# Substitutions in a minibinder against a C-type lectin domain-containing protein

The target was a C-type lectin domain-containing protein from the melanogaster group.

Target sequence: MFKSCIYCFLTFLTCNLHGFVAARQVNPIRSVCLLNDPPNQCGEFCLEALKPMLDHIALHQKEWSTCDPQKLNDSQERLDRIESNLQKLLDQREASSKNMDRIEAQLAALQESLSKAGKGRISNLFTRIGTRLIFIEKEIRQTWKGAEAICRQMGGHLATIQDQSDLNAIVGKLDRGCSYWLGLSDEAKEGEFISMASGRPAPFLKWKVGQPNNFQGRDHCVDIYNGEMYDTDCNDPEYFICEAVG

Starting binder: QYISFKRLVRLVQDYLLDQNPEAKKEFEDRWYELMANGATNAEIAQMNKEVMAKYFPEEYEASLKQ

The two are predicted to dock like this:
């Protein structure tokens, strides 16, 4: 319904433009009406001549329900809601970017202090999920590179899914309707998704049907959404999943 | 609720495909064939566009005008 309403609205605008471009009836009776009307009977005679066309339009109104004005009003309301949500996304992205700059500066200072204190530490934020130590970030969104940097600071990498069982265990802990970065990228060579953890090709991929599609030529990083993988713009802010080294 | 433009476009495409079993079958069949043949991401993107233009021409033409 929601998806159909967006496309219905675009189709309705096209239909209206087509009808609007149609020749406007001008009121010299002979030029507008293809039939000569008797005196004092013009309306009924013209209506009788036009009735087959009017009946055809009325009969087919249901068949072009994507142009139905009632359905289009619902689509307009949903489009307005989508526009409002898009503006909220833009505002959230700006606010998140400013907060991220502050957090990155604090993390960089903390990372420098921690690197002086010890080597090879694995953060206690990792928990066992299946056979692996995994951390799932559900509060702060990052670009793909920002997420990898955080995972490295925690003693790991963005996670690479090893097989179906590993996928099932991890997806069981994810929130539906949220995107999570994985440690796979084809930035080095288009179409070859390489694991940040191993430096080797991904051992397991579960693409959504129709993916990867390099949407708008910018999709080089892999995320997971509702249990299926997509290639996505590496600069989009997303939640993410880390795996521990070792 | 936060949703990216790519996610929104994909949800709309999924909804349209779900409403037309013939389109959905062609989309899935061509995708599986492309994946089996090692198709590039650009070839998969082109298949997406061709199926949408074939089965949903009014929606596709309207989207080109944006």

Every structure and every effect on binding described here was predicted by computation rather than measured.

Candidate 1. The starting binder served as the first template and received I44->Y in helix 3, where the isoleucine had rested against target G210 and P212. The binder bearing this substitution was predicted to underperform the template by a wide margin. No reliable bound arrangement emerged, so the cause was uncertain, but a tyrosine ring may have been too bulky for a site so close to the target loop. I44 was kept.

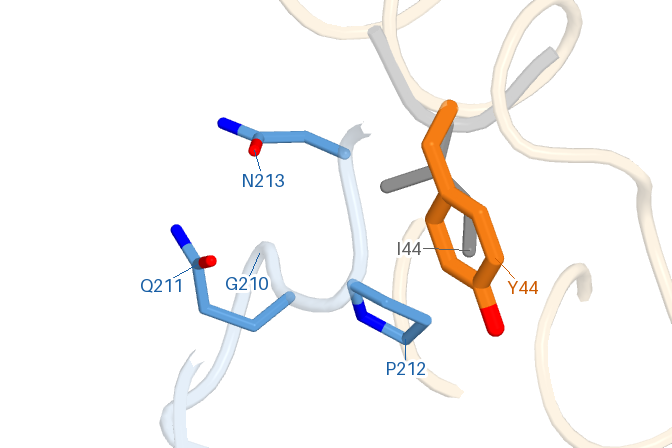
I44->Y laid onto the template's pose near target G210, Q211, P212 and N213, with the old side chain gray, the new one orange and target residues blue. The close-ups each come from a single predicted structure, whose polar contacts are dashed; only those that persist from model to model count as bonds in the text.

Candidate 2. The binder was changed by N41->R in helix 3. The asparagine had hydrogen-bonded to target D186 and E190 and touched P212 and N213. What followed for predicted binding was a large enhancement. The arginine formed salt bridges with target D186, E190 and D231, hydrogen-bonded to the D219 backbone and lay against P212 and N214. The binder also shifted, bringing its F5 onto target Q216 and its V9 onto target F215. A long, positive side chain probably suited this acidic cluster much better than a short, neutral amide. This candidate became the template.

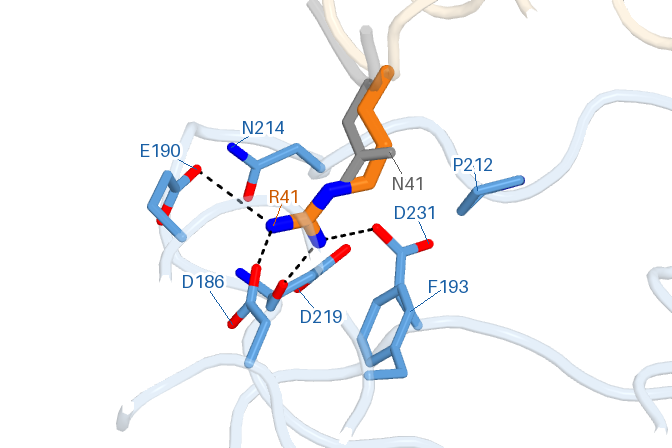
N41->R among target D186, E190, P212, N214, D219 and D231.

Candidate 3. F27->I in helix 2 was combined with N48->L in helix 3. The phenylalanine had covered target V209 and G210, while the asparagine had only grazed G210 and N213. The pair seemed to diminish predicted affinity severely. The complex could not be modelled with confidence, and neither substitution could be blamed alone. Losing a flat ring and placing a nonpolar group near the target backbone were both plausible costs. The template was retained.

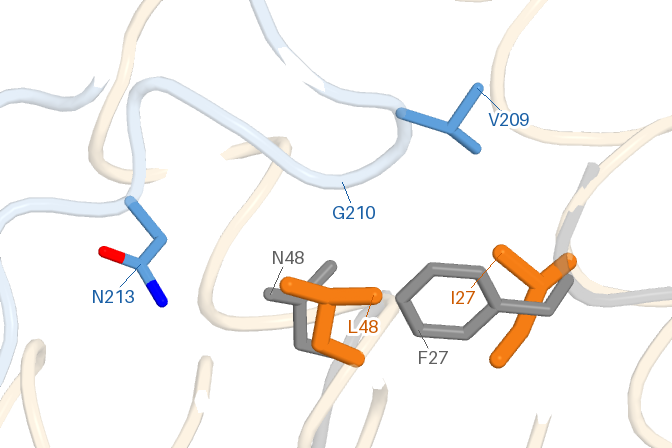
F27->I and N48->L laid onto the template's pose beside target V209, G210 and N213.

Candidate 4. Y2->L, in the binder's N-terminal loop, came with R41->L. The tyrosine had touched target P237, and the arginine had paired with D186, E190 and D231. Our calculations indicated that these substitutions strongly disfavored complex formation. In a shifted pose, binder L2 met target S31 and made a backbone hydrogen bond with target R141. Binder L41 still lay against target P212 and N214 but had no salt bridges. Their loss was the likelier cause, although position 2 may have contributed. Neither change was kept.

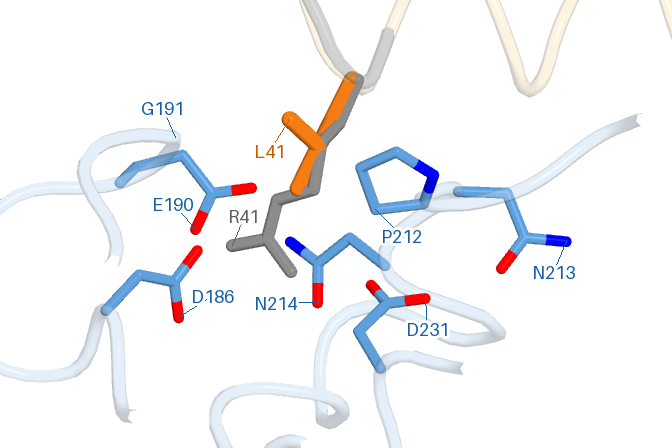
R41->L near target D186, E190, P212, N214 and D231, with the template laid onto the new pose.

Candidate 5. W31->S replaced a helix 2 tryptophan that had lain across target V209 and G210 and hydrogen-bonded to the Q211 backbone. The resulting binder fell far short of the template in the predictions. The pose moved, and the serine made only a hydrogen bond to the backbone of target G210. One small polar contact apparently could not replace the broad surface of the indole ring, and W31 stayed.

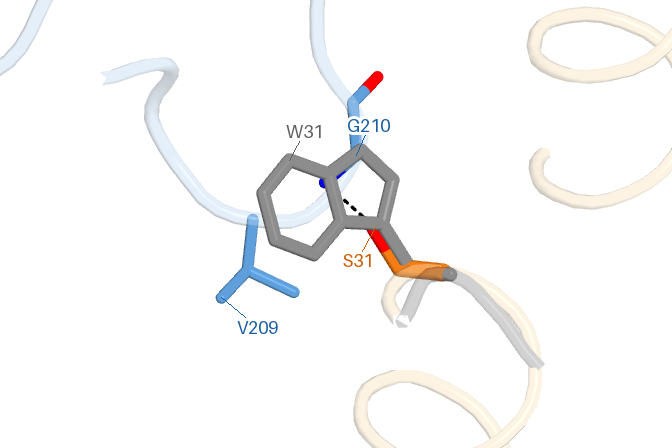
W31->S beside target V209 and G210, with the template laid onto the new pose.

Candidate 6. The binder was changed by R7->E in helix 1 and F27->S. The arginine had formed a salt bridge with target D223, hydrogen-bonded to S179 and leaned on Y225 and Y230, while the phenylalanine had covered V209 and G210. The computed consequence for binding was a large impairment. The binder docked differently, its E7 pairing with target R141 and contacting C178, S179 and Y225, and its S27 scarcely reaching target V209. Charge reversal beside target D223, loss of the ring, or both may have undone the earlier arrangement. The template stood.

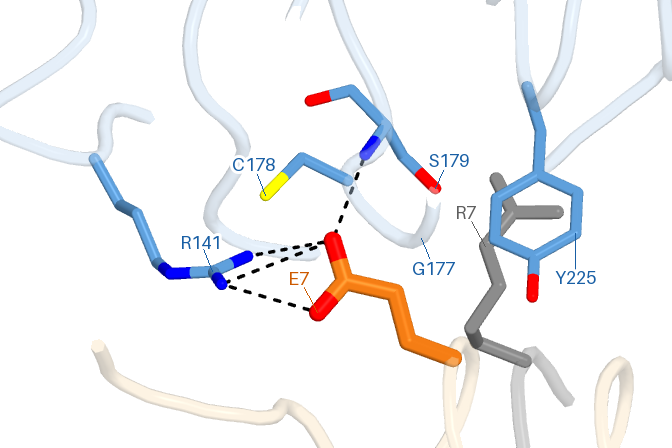
R7->E near target R141, C178, S179 and Y225, with the template laid onto the new pose.

Candidate 7. Y2->F accompanied K6->R in helix 1. The tyrosine had touched target P237. The lysine had paired with target D219 and D231, hydrogen-bonded to Q211, N213 and the D231 backbone, and rested against F215 and Y230. Together the substitutions appeared to lower predicted affinity. In a shifted pose, binder R6 paired with target D219, D233 and D236, but lacked the lysine's hydrogen bonds and approached the positive R218. The broader arginine tip may have fitted the lysine's polar niche poorly. Both changes were dropped.

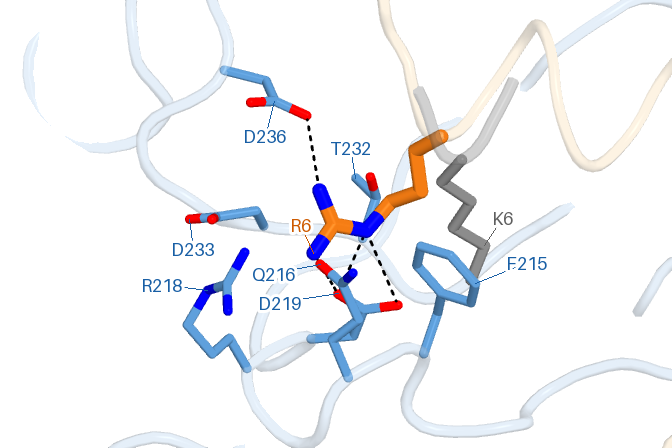
K6->R near target F215, R218, D219, D233 and D236, with the template laid onto the new pose.

Candidate 8. R10->M replaced a helix 1 arginine that had hydrogen-bonded to the backbone of target V209 while lying against the similarly charged K208. Our calculations indicated that the substitution favored complex formation. The methionine settled on target Y230, and a shift in pose brought binder F5 to target L13 and binder V12 to target F9. Relief of repulsion, together with nonpolar packing, probably outweighed the lost hydrogen bond. This candidate became the template.

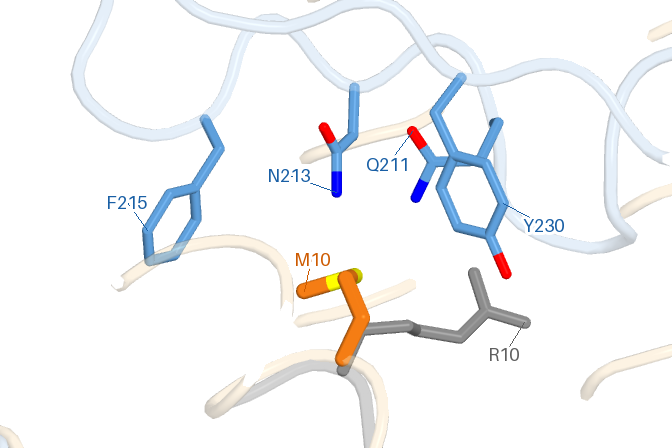
R10->M near target Q211, N213, F215 and Y230, with the preceding template laid onto the new pose.

Candidate 9. R41->K exchanged the arginine that had bridged target D186, E190 and D231. The binder bearing it was predicted to perform like the template. Despite a shift in pose, the lysine kept salt bridges to target D186 and D231 and the bond to the D219 backbone, while merely touching E190. Positive charge with sufficient reach therefore seemed to matter more here than the arginine's exact shape. R41 remained.

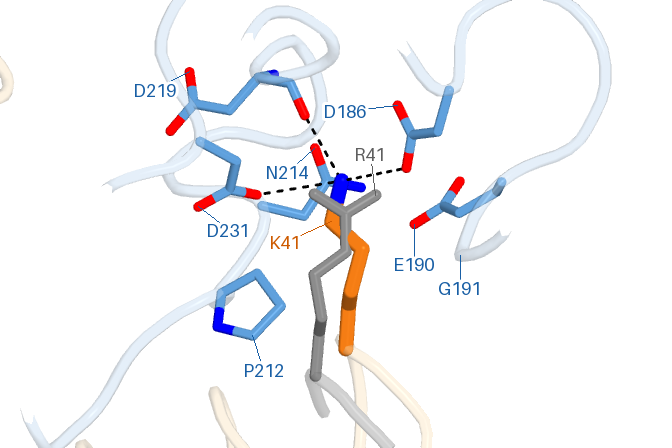
R41->K among target D186, E190, P212, N214, D219 and D231.

Candidate 10. The binder was changed by F5->K in helix 1 and F27->H. Its F5 had contacted target L13, L17, F215 and Q216, and its F27 had covered target V209 and G210. What followed was an enhancement of predicted binding. The lysine retained only target F215 and the histidine only V209, while binder I44 gained contact with target G210 and binder N48 hydrogen-bonded to that glycine's backbone. The smaller ring may have let helix 3 sit closer to the target loop, but the two substitutions' contributions could not be separated. Both entered the template.

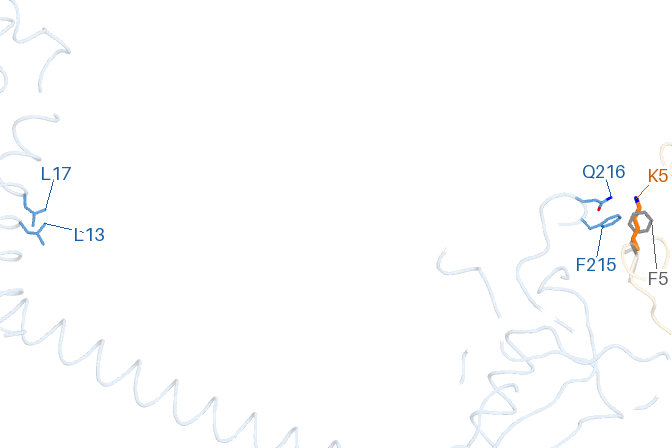
F5->K with target L13, L17, F215 and Q216.

Candidate 11. Y2->F, now alone, removed the hydroxyl from a tyrosine that had hydrogen-bonded to target D236 and touched P237. The substitution seemed to leave predicted affinity intact. The phenylalanine lay against target R141 and P237, so the hydrogen bond appeared dispensable. Although the template had since changed, this also pointed to K6->R as the likely liability in candidate 7. Y2 was kept.

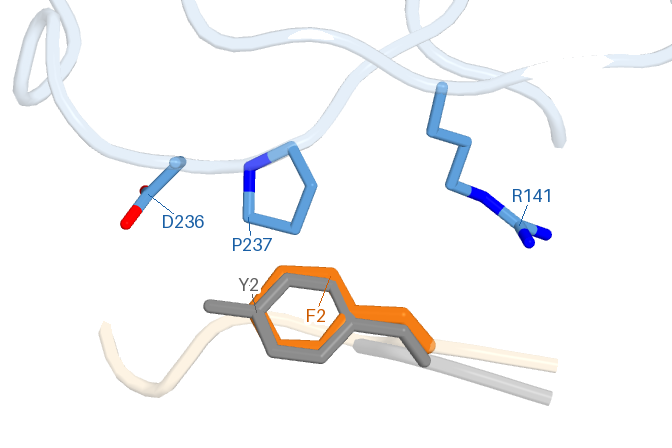
Y2->F beside target R141, D236 and P237.

Candidate 12. S4->H enlarged a binder loop residue that had only brushed target D236. Our calculations indicated that it was neutral toward complex formation. The histidine reached target T232, D236 and E238 and hydrogen-bonded to the last. These added contacts brought no evident benefit, perhaps because stripping water from polar groups cost about as much as the contacts returned. The template kept S4.

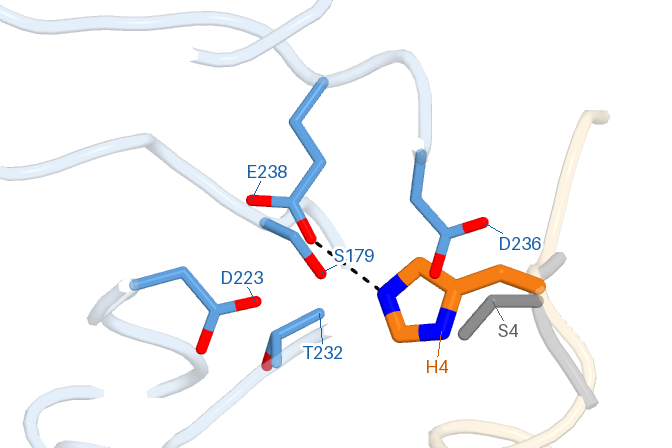
S4->H near target T232, D236 and E238.

Candidate 13. M35->I altered a helix 2 residue that had rested on target P212. In the predictions, the binder carrying it roughly matched the template. The shorter, branched isoleucine made only glancing contact with target Q211 and P212, suggesting that the methionine's packing had contributed little. The substitution was not carried forward.

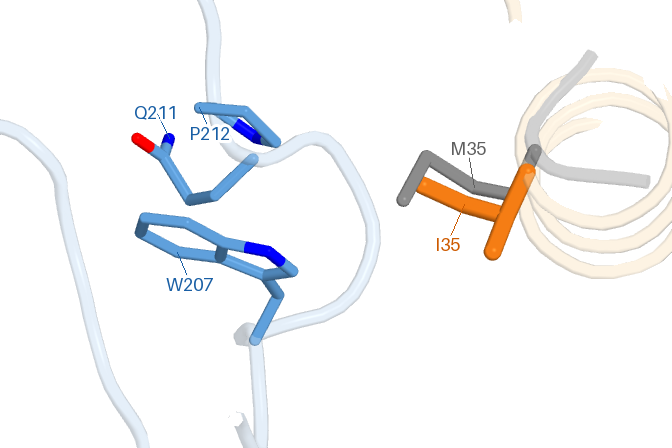
M35->I beside target W207, Q211 and P212.

Candidate 14. The binder was changed by N48->H, at the asparagine that had hydrogen-bonded to the backbone of target G210. The result for modelled binding was impairment. The histidine found no stable partner, the pose shifted, and binder I44 lost contact with target Q211, although binder M10 gained target F215. A compact amide probably fitted against this backbone better than a ring could. N48 stayed.

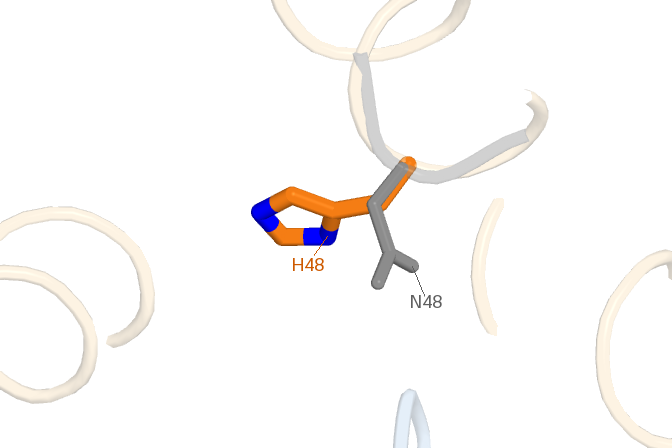
N48->H with the template laid onto the new pose and no target residue near enough to be drawn.

Candidate 15. A45->Q lengthened a helix 3 residue that had touched target N213. Predicted affinity appeared essentially unchanged. The glutamine kept that contact and added a hydrogen bond to it, while binder K5 lost contact with target F215. The gain and loss may have cancelled, or both may have been minor. The template retained A45.

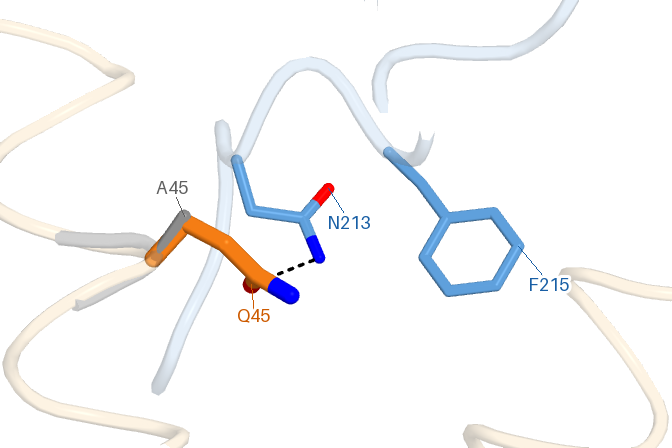
A45->Q beside target N213 and F215.

Candidate 16. D14->L replaced the helix 1 aspartate that had formed a salt bridge with target K208. According to our calculations, it strongly disfavored complex formation. No dependable pose was obtained, so the leucine's contacts could not be read. The charge pair had probably helped anchor this part of the helix, a role that a nonpolar side chain could not fill. D14 was kept.

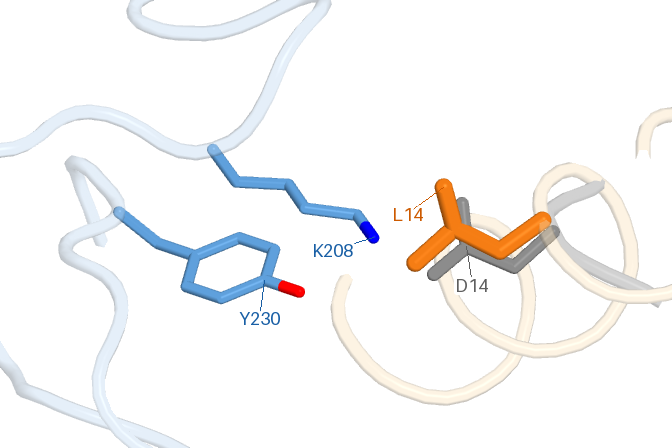
D14->L laid onto the template's pose near target K208 and Y230.

Candidate 17. E28->D shortened a helix 2 side chain that had leaned on target V209. The binder bearing it was computed to perform about as well as the template. The aspartate preserved the charge but hardly reached the valine, implying that this contact was peripheral. E28 remained.

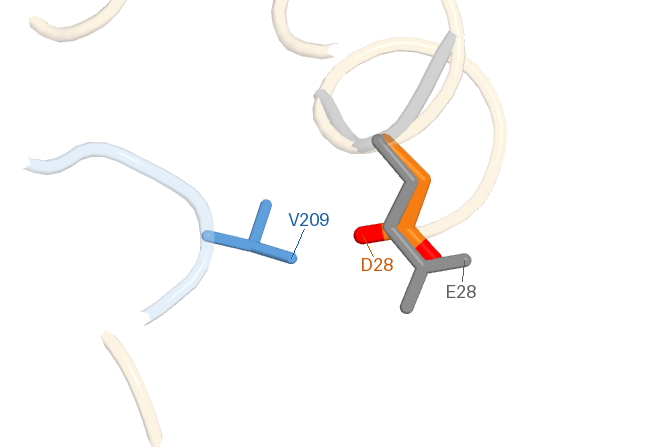
E28->D beside target V209.

Candidate 18. The binder was changed by Q1->R at its N terminus and L11->K in helix 1. The glutamine had skimmed target R141, and the leucine had rested on Y225. No net effect on predicted binding followed. The arginine hydrogen-bonded to the backbone of target G177 but sat near the positive R141, while the lysine kept little contact with target Y225. Small effects at the edge of the interface may have offset one another. Neither substitution was adopted.

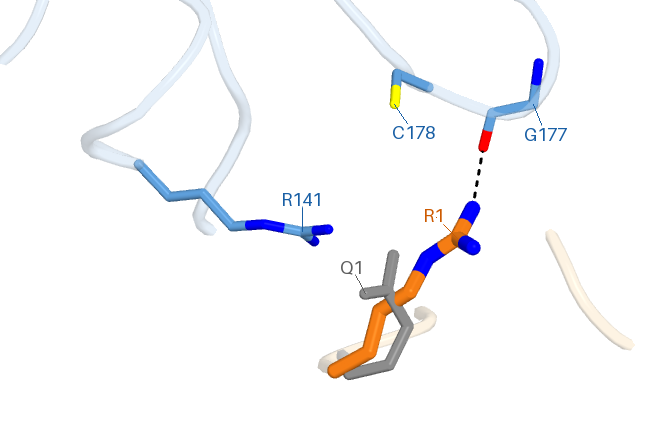
Q1->R near target R141, G177 and C178.

The best design overall was candidate 10, which carried F5->K, R10->M, F27->H and N41->R. It was predicted to bind far better than the starting binder, and its interface was modelled with confidence.

Final binder: QYISKKRLVMLVQDYLLDQNPEAKKEHEDRWYELMANGATRAEIAQMNKEVMAKYFPEEYEASLKQ

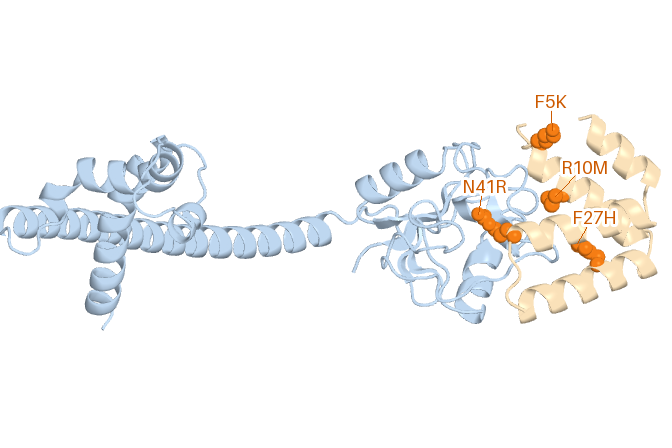
The whole final complex, with the target pale blue, the binder pale orange and the side chains that differ from the start as orange spheres.

The predictions favored a binder that matched the target's charges site by site. Binder position 41 called for arginine or lysine facing the acidic cluster of target D186, E190 and D231. Near target K208, the preferred residues were aspartate at binder position 14 and uncharged methionine at position 10. Lysine at position 6, against target D219 and D231, and arginine at position 7, against target D223, also appeared important, although each was changed only alongside another residue.

Along the target loop from V209 to P212, the predictions favored close fit: tryptophan at binder position 31, isoleucine at 44 and a backbone-bonding asparagine at 48. A flat ring at 27 was common to the better designs, though never tested alone. Binder positions 1, 2, 4, 11, 28, 35 and 45 each accepted a substitution with little effect. The changes to avoid were those that removed or reversed the anchoring charges, put a positive side chain beside target K208, cut away the tryptophan ring, or added bulk at positions 44 and 48.